# Nanobody design against an Erysipelotrichaceae DUF3168 domain-containing protein

Target, a DUF3168 domain-containing protein from Erysipelotrichaceae: MIELLLKSGIDTYMERPKDAPEEYCIVERTGSSSSNYVTTVTIAVQSISGSLAKAAKLNEKVKKILLTADIEGISSIKLMSDYNFTNTAAKQHRYQAVYSVVTKEL

Starting nanobody, numbered sequentially along its chain: QVQLQESGGGLVQPGGSLRLSCAASGSSFSTYQMGWYRQAPGKQRELVAAIWGSTDAYYADSVKGRFTISRDNAKNTVYLQMNSLKPEDTAVYYCTALSVKESRRYWGQGTQVTVSS

A model of the two together, with the target as the first chain:
């Protein structure tokens, strides 16, 4: 997932980066479950930029890439929700999108 | 850890060409995503081009067809060939290295490119 975003020109990290440019994404696993040969993972992608409009645009680009990609080891990706996350006291213009990702466990 | 040093910037007329080079020192050059950002006066840094591995290159829409990124892992060097330069390409160009493992981006000192009639 991170490699796909990077190959698409989107600066992407697994945790709060050091010395990142103004525009980037953070990919976080927020939960997982397994049920007989299937693992479902909940992934949050935060899209951060210098303005609300730019963060929203980045979020739309990420959704297009992830929802249309064929990623090795992933059976499906569904968007669960996305929302404006800009009310952060850190003054970060940010959108969050939450995905349900189904993987083949074996 | 990596240190980056750019070279090849300068003054060029519109329609001209320049080739930027970035020499990397330190270990693990082949494991980094290498790239170029630029920053025009009063603007934020923007991604110009990035290369993952030896063949997977990304270009900003504003430079597609005019700029080419390449890397030579034997020389620990990344290049940006800039053709058909325009005044809007005027900026400080920064070499950058991304380590996914470290969640860290390294920056060079920058090299000035000025495209002026």

All structures and binding outcomes here come from computational prediction, with nothing measured in an assay.

## 1. W52Q, Y58L and S103W

The starting nanobody is the first reference. In its CDR2, W52 lies against target helix residues E3, L6 and K7, and Y58 against target S8 and G9. In CDR3, S103 touches target E15.

The variant is predicted to bind less strongly than the reference and has no reliable pose. Removing two aromatic rings from the helix may cost packing, but the three substitutions cannot be judged separately.

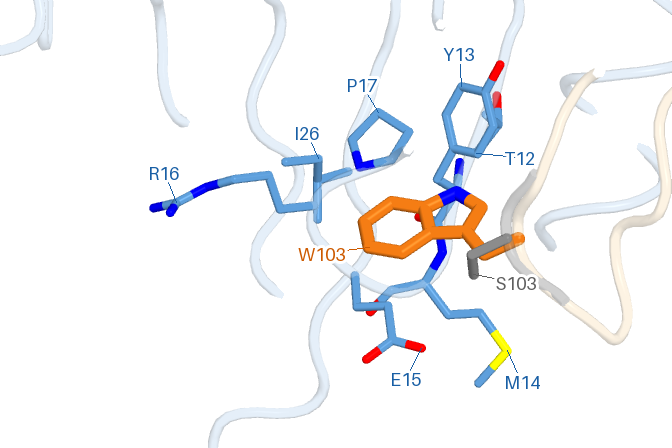
S103W near target Y13 and E15, overlaid on the reference pose, with the old side chain gray, the new one orange and target residues blue. Here and below, any dashes link polar atoms that lie close in one sampled model; the description keeps to bonds found in a majority of the models.

## 2. T55S

CDR2 residue T55 has no lasting contact with the target.

The predicted effect on binding is neutral, although the variant's placement is uncertain. The lost methyl group probably has little interface role. T55 stays.

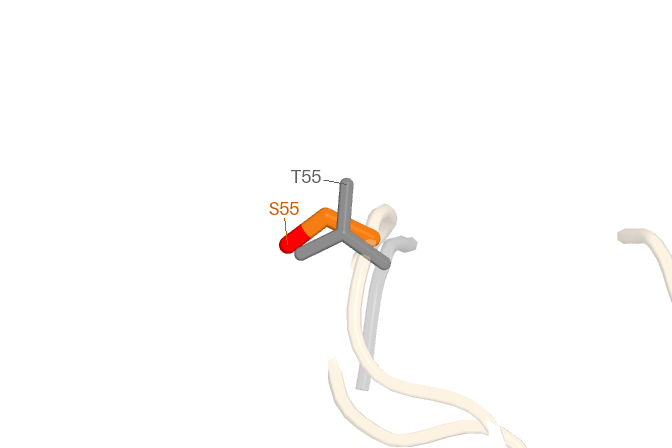
T55S, with no target residue near enough to draw.

## 3. L98Q, R104F and R105I

In CDR3, L98 rests on target L6 and Y13, and R104 sits near the like-charged target K18. R105 forms a salt bridge with target D11 and a hydrogen bond to target Y13.

Against the reference, this set likely loses on binding, and no dependable pose emerges. Losing the leucine packing and the salt bridge may outweigh any relief of charge repulsion.

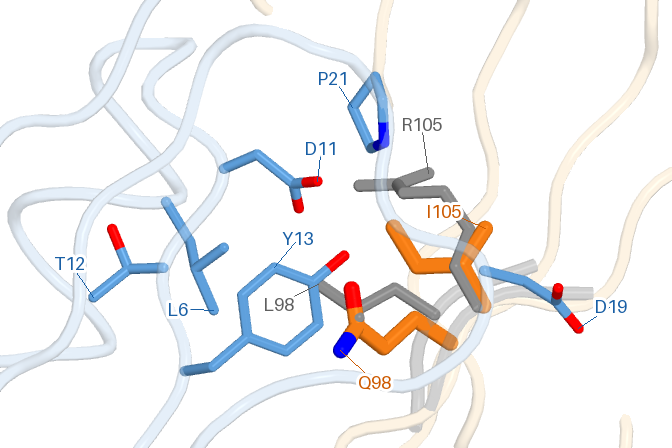
R105I and L98Q near target L6, D11 and Y13, overlaid on the reference pose.

## 4. S28N, Q33R and R105K

In CDR1, S28 makes no steady contact and Q33 only grazes target L6. R105 engages target D11 and Y13.

The variant is predicted to bind far more strongly and becomes the reference. R33 packs against target L6, hydrogen-bonds to the backbone of target L6 and I10, and forms a salt bridge with target D11. K105 gives up the Y13 hydrogen bond but keeps the D11 bridge and packs against that residue, as L98 now does too. N28 makes no steady contact, while framework Y37 and Q44 lose their contacts with target P21 and E22.

Two positive charges around one aspartate plausibly explain the gain, though this step isolates no single substitution.

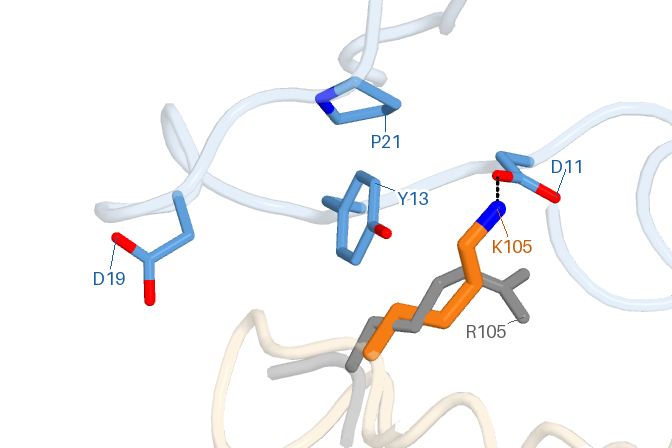
R105K with target D11, Y13, D19 and P21.

## 5. S103L

Binder S103 now brushes target Y13, E15, P17 and K18.

The computed effect is strongly unfavorable, leaving the complex without a reliable pose. The old contacts do not explain this loss, and serine stays.

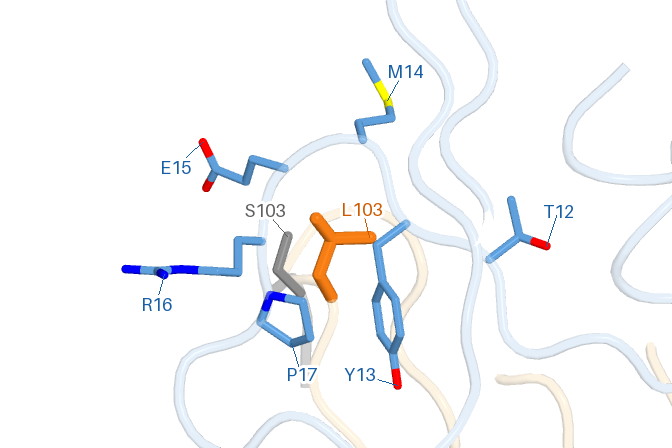
S103L near target Y13, E15 and P17, overlaid on the reference pose.

## 6. T55S

In the current reference, T55 still has no steady target contact.

This substitution likely ties on binding. S55 also stays clear of the target, consistent with a position outside the interface. The reference is unchanged.

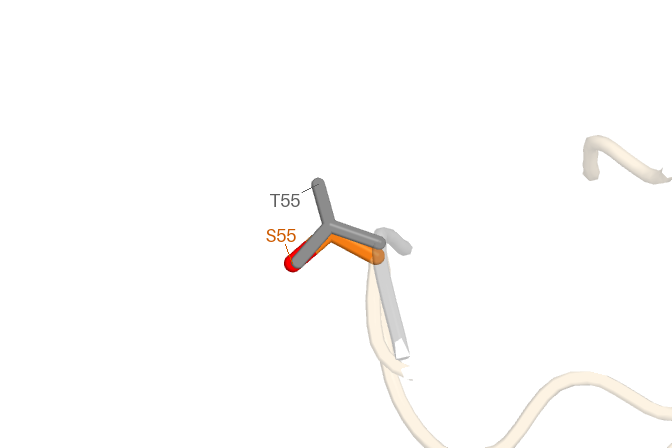
T55S, with no target residue within drawing range.

## 7. R33Y

Binder R33 packs on target L6, bonds to the L6 and I10 backbone, and pairs with D11.

The variant is predicted to bind far less strongly. Y33 preserves both L6 interactions but loses the I10 bond and the salt bridge. New hydrogen bonds from binder Y37 to target D11 and from binder W52 to target E3 do not compensate, which suggests that the charge at position 33 matters.

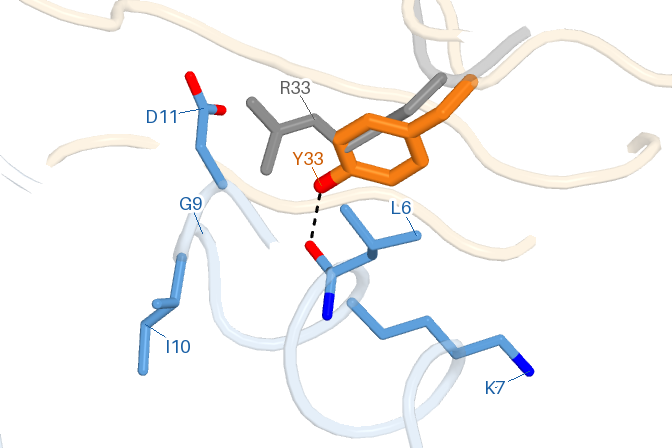
R33Y with target L6, I10 and D11.

## 8. L98R and S99G

Binder L98 sits against target L6, D11 and Y13, while S99 lightly touches Y13.

The modelled effect is strongly unfavorable, with no trustworthy pose. Despite the nearby aspartate, arginine may be a poor fit for a partly hydrophobic site, and glycine may loosen CDR3. Either could be responsible.

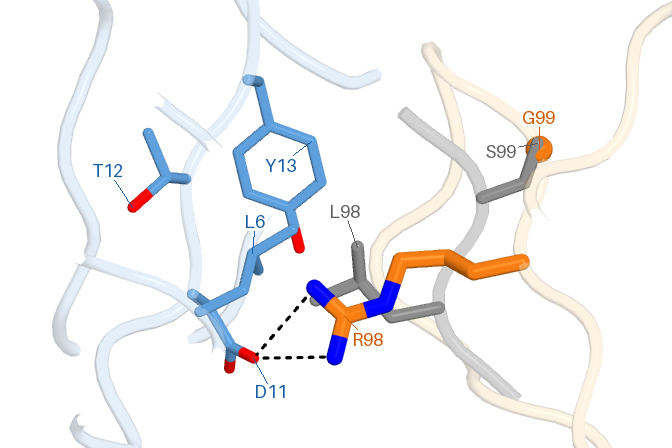
L98R and S99G with target L6, D11, T12 and Y13.

## 9. W52N

Binder W52 covers E3, L6 and K7 on the target helix.

Against the reference, W52N likely loses by a wide margin, and its position on the target is unresolved. A small amide probably cannot replace the ring's flat packing surface.

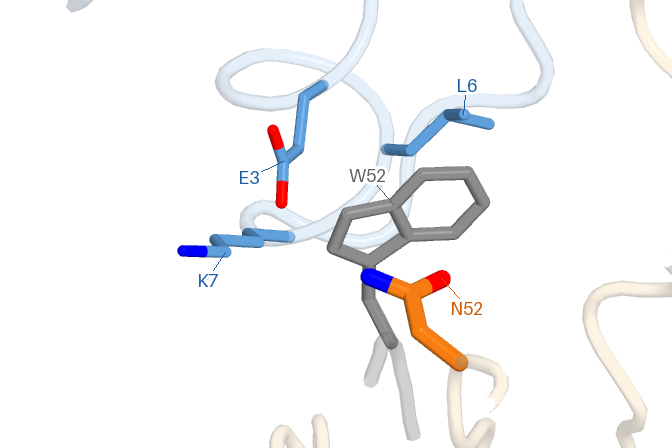
W52N with target E3, L6 and K7.

## 10. R33S

Binder R33 links target D11 to the backbone of L6 and I10.

The serine variant is expected to bind far less strongly and yields no reliable pose. Serine has neither the reach nor the charge that this link appears to need.

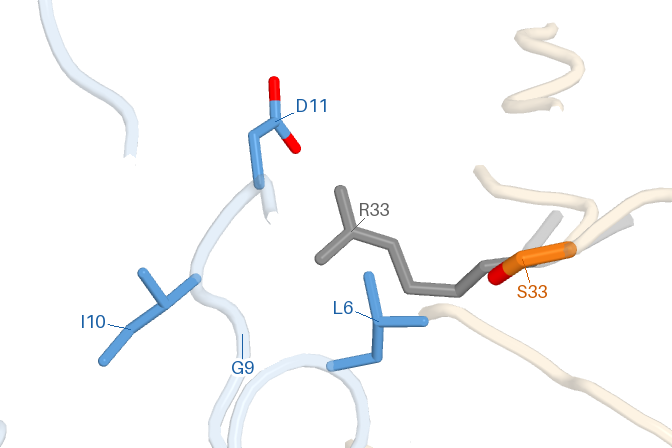
R33S with target L6, G9, I10 and D11.

## 11. W52H and D56G

Binder W52 packs on target E3, L6 and K7. D56 touches K7 and forms a salt bridge with it.

The predicted effect is favorable, and the pair is carried into the reference. H52 keeps all three helix contacts, G56 makes no steady contact, and R33 loses its bond to the target I10 backbone.

The smaller ring appears sufficient for packing, and the K7 bridge is dispensable in this combination. The contacts do not explain the improvement, and neither substitution can take sole credit.

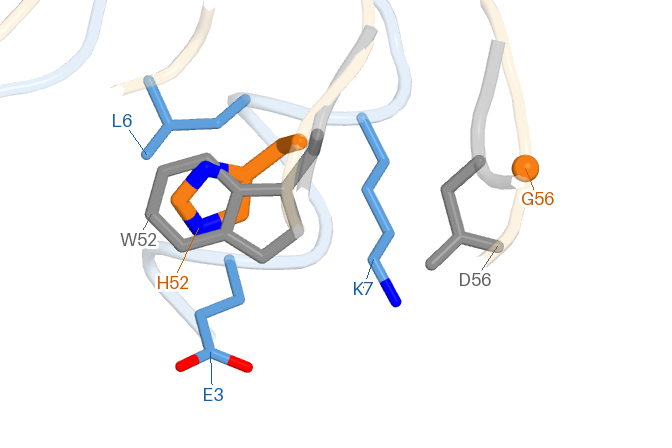
W52H and D56G with target E3, L6 and K7.

## 12. R33W

Binder R33 retains its packing and backbone bond at target L6, along with the D11 salt bridge.

Tryptophan likely loses heavily on binding, with no dependable placement. Its bulk apparently cannot stand in for the missing charge.

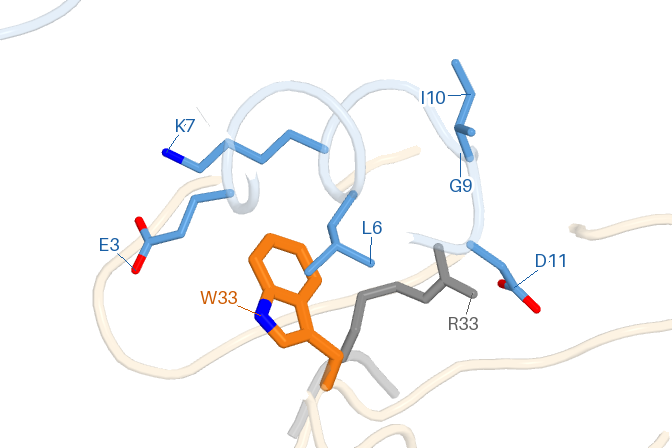
R33W with target L6, K7, I10 and D11.

## 13. S103L

In this reference, binder S103 makes a backbone-to-backbone hydrogen bond with target K18.

The variant is predicted to bind more strongly and becomes the reference. L103 keeps that bond and adds packing against target Y13, E15 and K18, probably using the ring and the nonpolar stretches of the charged side chains.

The same substitution loses heavily in step 5, before W52H and D56G and without that backbone bond. The loop may now be seated so that leucine fits.

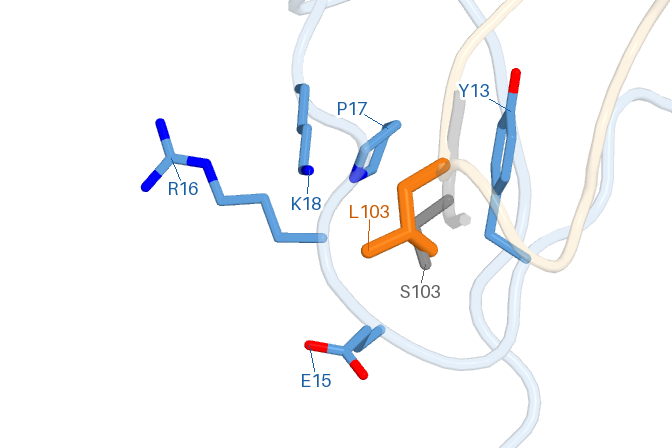
S103L with target Y13, E15, P17 and K18.

## 14. K105R

Binder K105 packs against target D11 and forms a salt bridge with it, while its backbone hydrogen-bonds to target D19.

The computed effect is strongly unfavorable, and no reliable pose is found. Arginine keeps the charge and bridges D11 in the starting design, so the likely problem is fitting its larger head group now that R33 shares that aspartate.

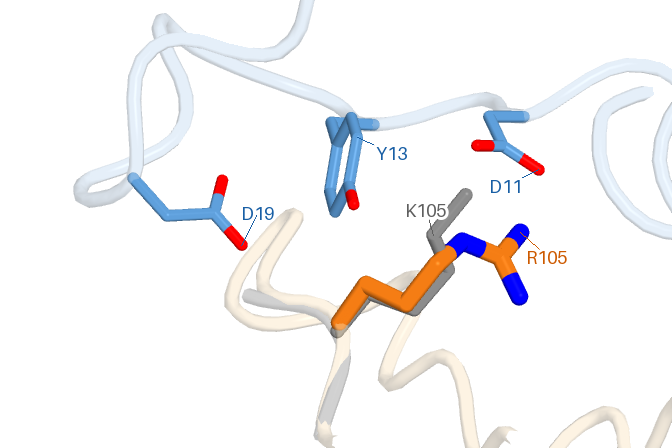
K105R near target D11, Y13 and D19, overlaid on the reference pose.

## 15. L98Y

Binder L98 nestles among target L6, D11 and Y13.

Against the reference, L98Y likely loses by a large margin, with an uncertain pose. The rigid ring may crowd a site that suits a compact aliphatic side chain.

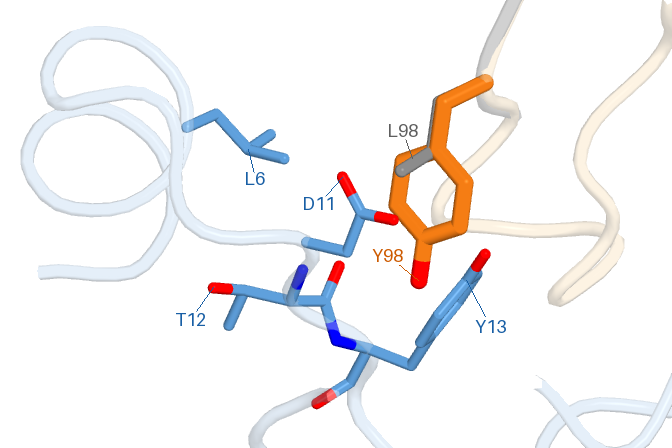
L98Y near target L6, D11 and Y13, overlaid on the reference pose.

## 16. R33I

Binder R33 still holds target L6 and D11.

The isoleucine variant is predicted to bind far less strongly and has no settled pose. Like tyrosine, serine and tryptophan, it lacks a positive charge for D11, the likeliest shared cause.

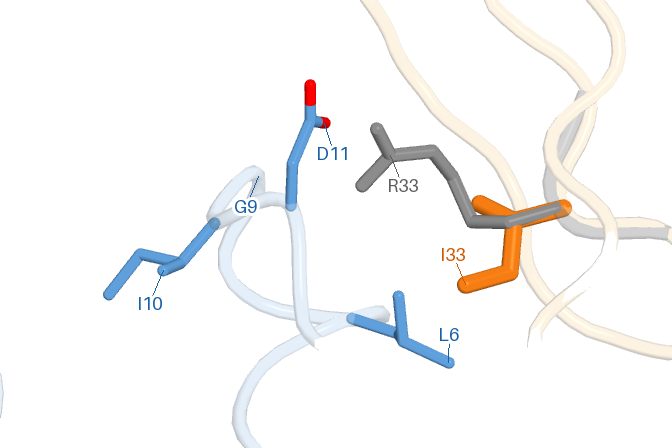
R33I near target L6, I10 and D11, overlaid on the reference pose.

## 17. V100T

CDR3 residue V100 lightly touches target I2, L6, T12, Y13 and M14.

The modelled effect is strongly unfavorable, without a trustworthy pose. Such faint contacts hardly explain the size of the loss, though a hydroxyl may be costly among these largely nonpolar neighbors. Valine stays.

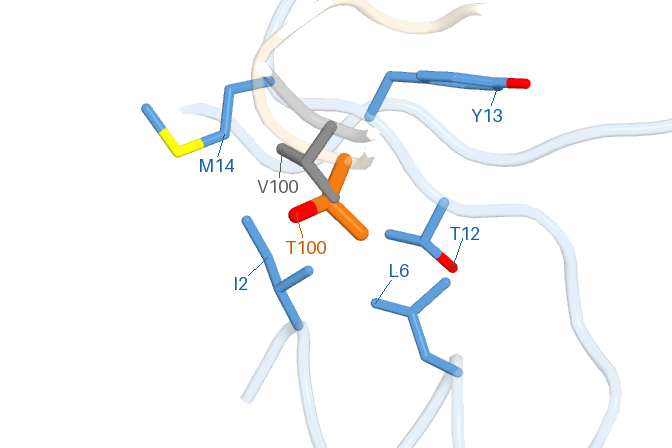
V100T near target I2, L6, Y13 and M14, overlaid on the reference pose.

## The resulting design

The best design is the step 13 variant, carrying S28N, Q33R, W52H, D56G, S103L and R105K. Its interface is modelled with confidence, and it is predicted to bind far more strongly than the starting nanobody.

Final sequence: QVQLQESGGGLVQPGGSLRLSCAASGSNFSTYRMGWYRQAPGKQRELVAAIHGSTGAYYADSVKGRFTISRDNAKNTVYLQMNSLKPEDTAVYYCTALSVKELRKYWGQGTQVTVSS

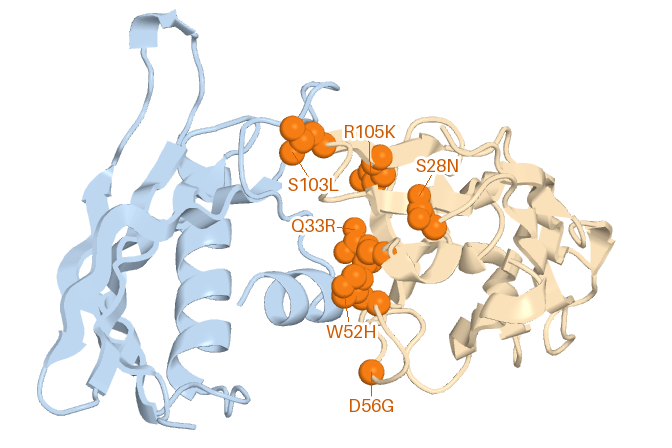
The whole final complex, with the target pale blue, the binder pale orange and side chains that differ from the start as orange spheres.

## What this target wants from a binder

The predictions favor two positive side chains around target D11: arginine at binder position 33, which also bonds to the target L6 backbone, and lysine at 105. All four uncharged replacements for R33 lose heavily, as does restoring arginine at 105.

Around this pair, they favor closely fitted packing. Binder L98 meets target L6, D11 and Y13. A ring at 52 covers target E3, L6 and K7, with histidine serving in the best design alongside G56. Binder L47 and Y58 rest on target G9, and Y58 also on S8. Leucine at 103 adds contact with target Y13, E15 and K18, but helps only in the later background, where its backbone bonds to K18.

On these predictions, avoid an amide at 52, bulky or polar replacements at 98, and threonine at 100. Position 55 tolerates serine with no expected gain.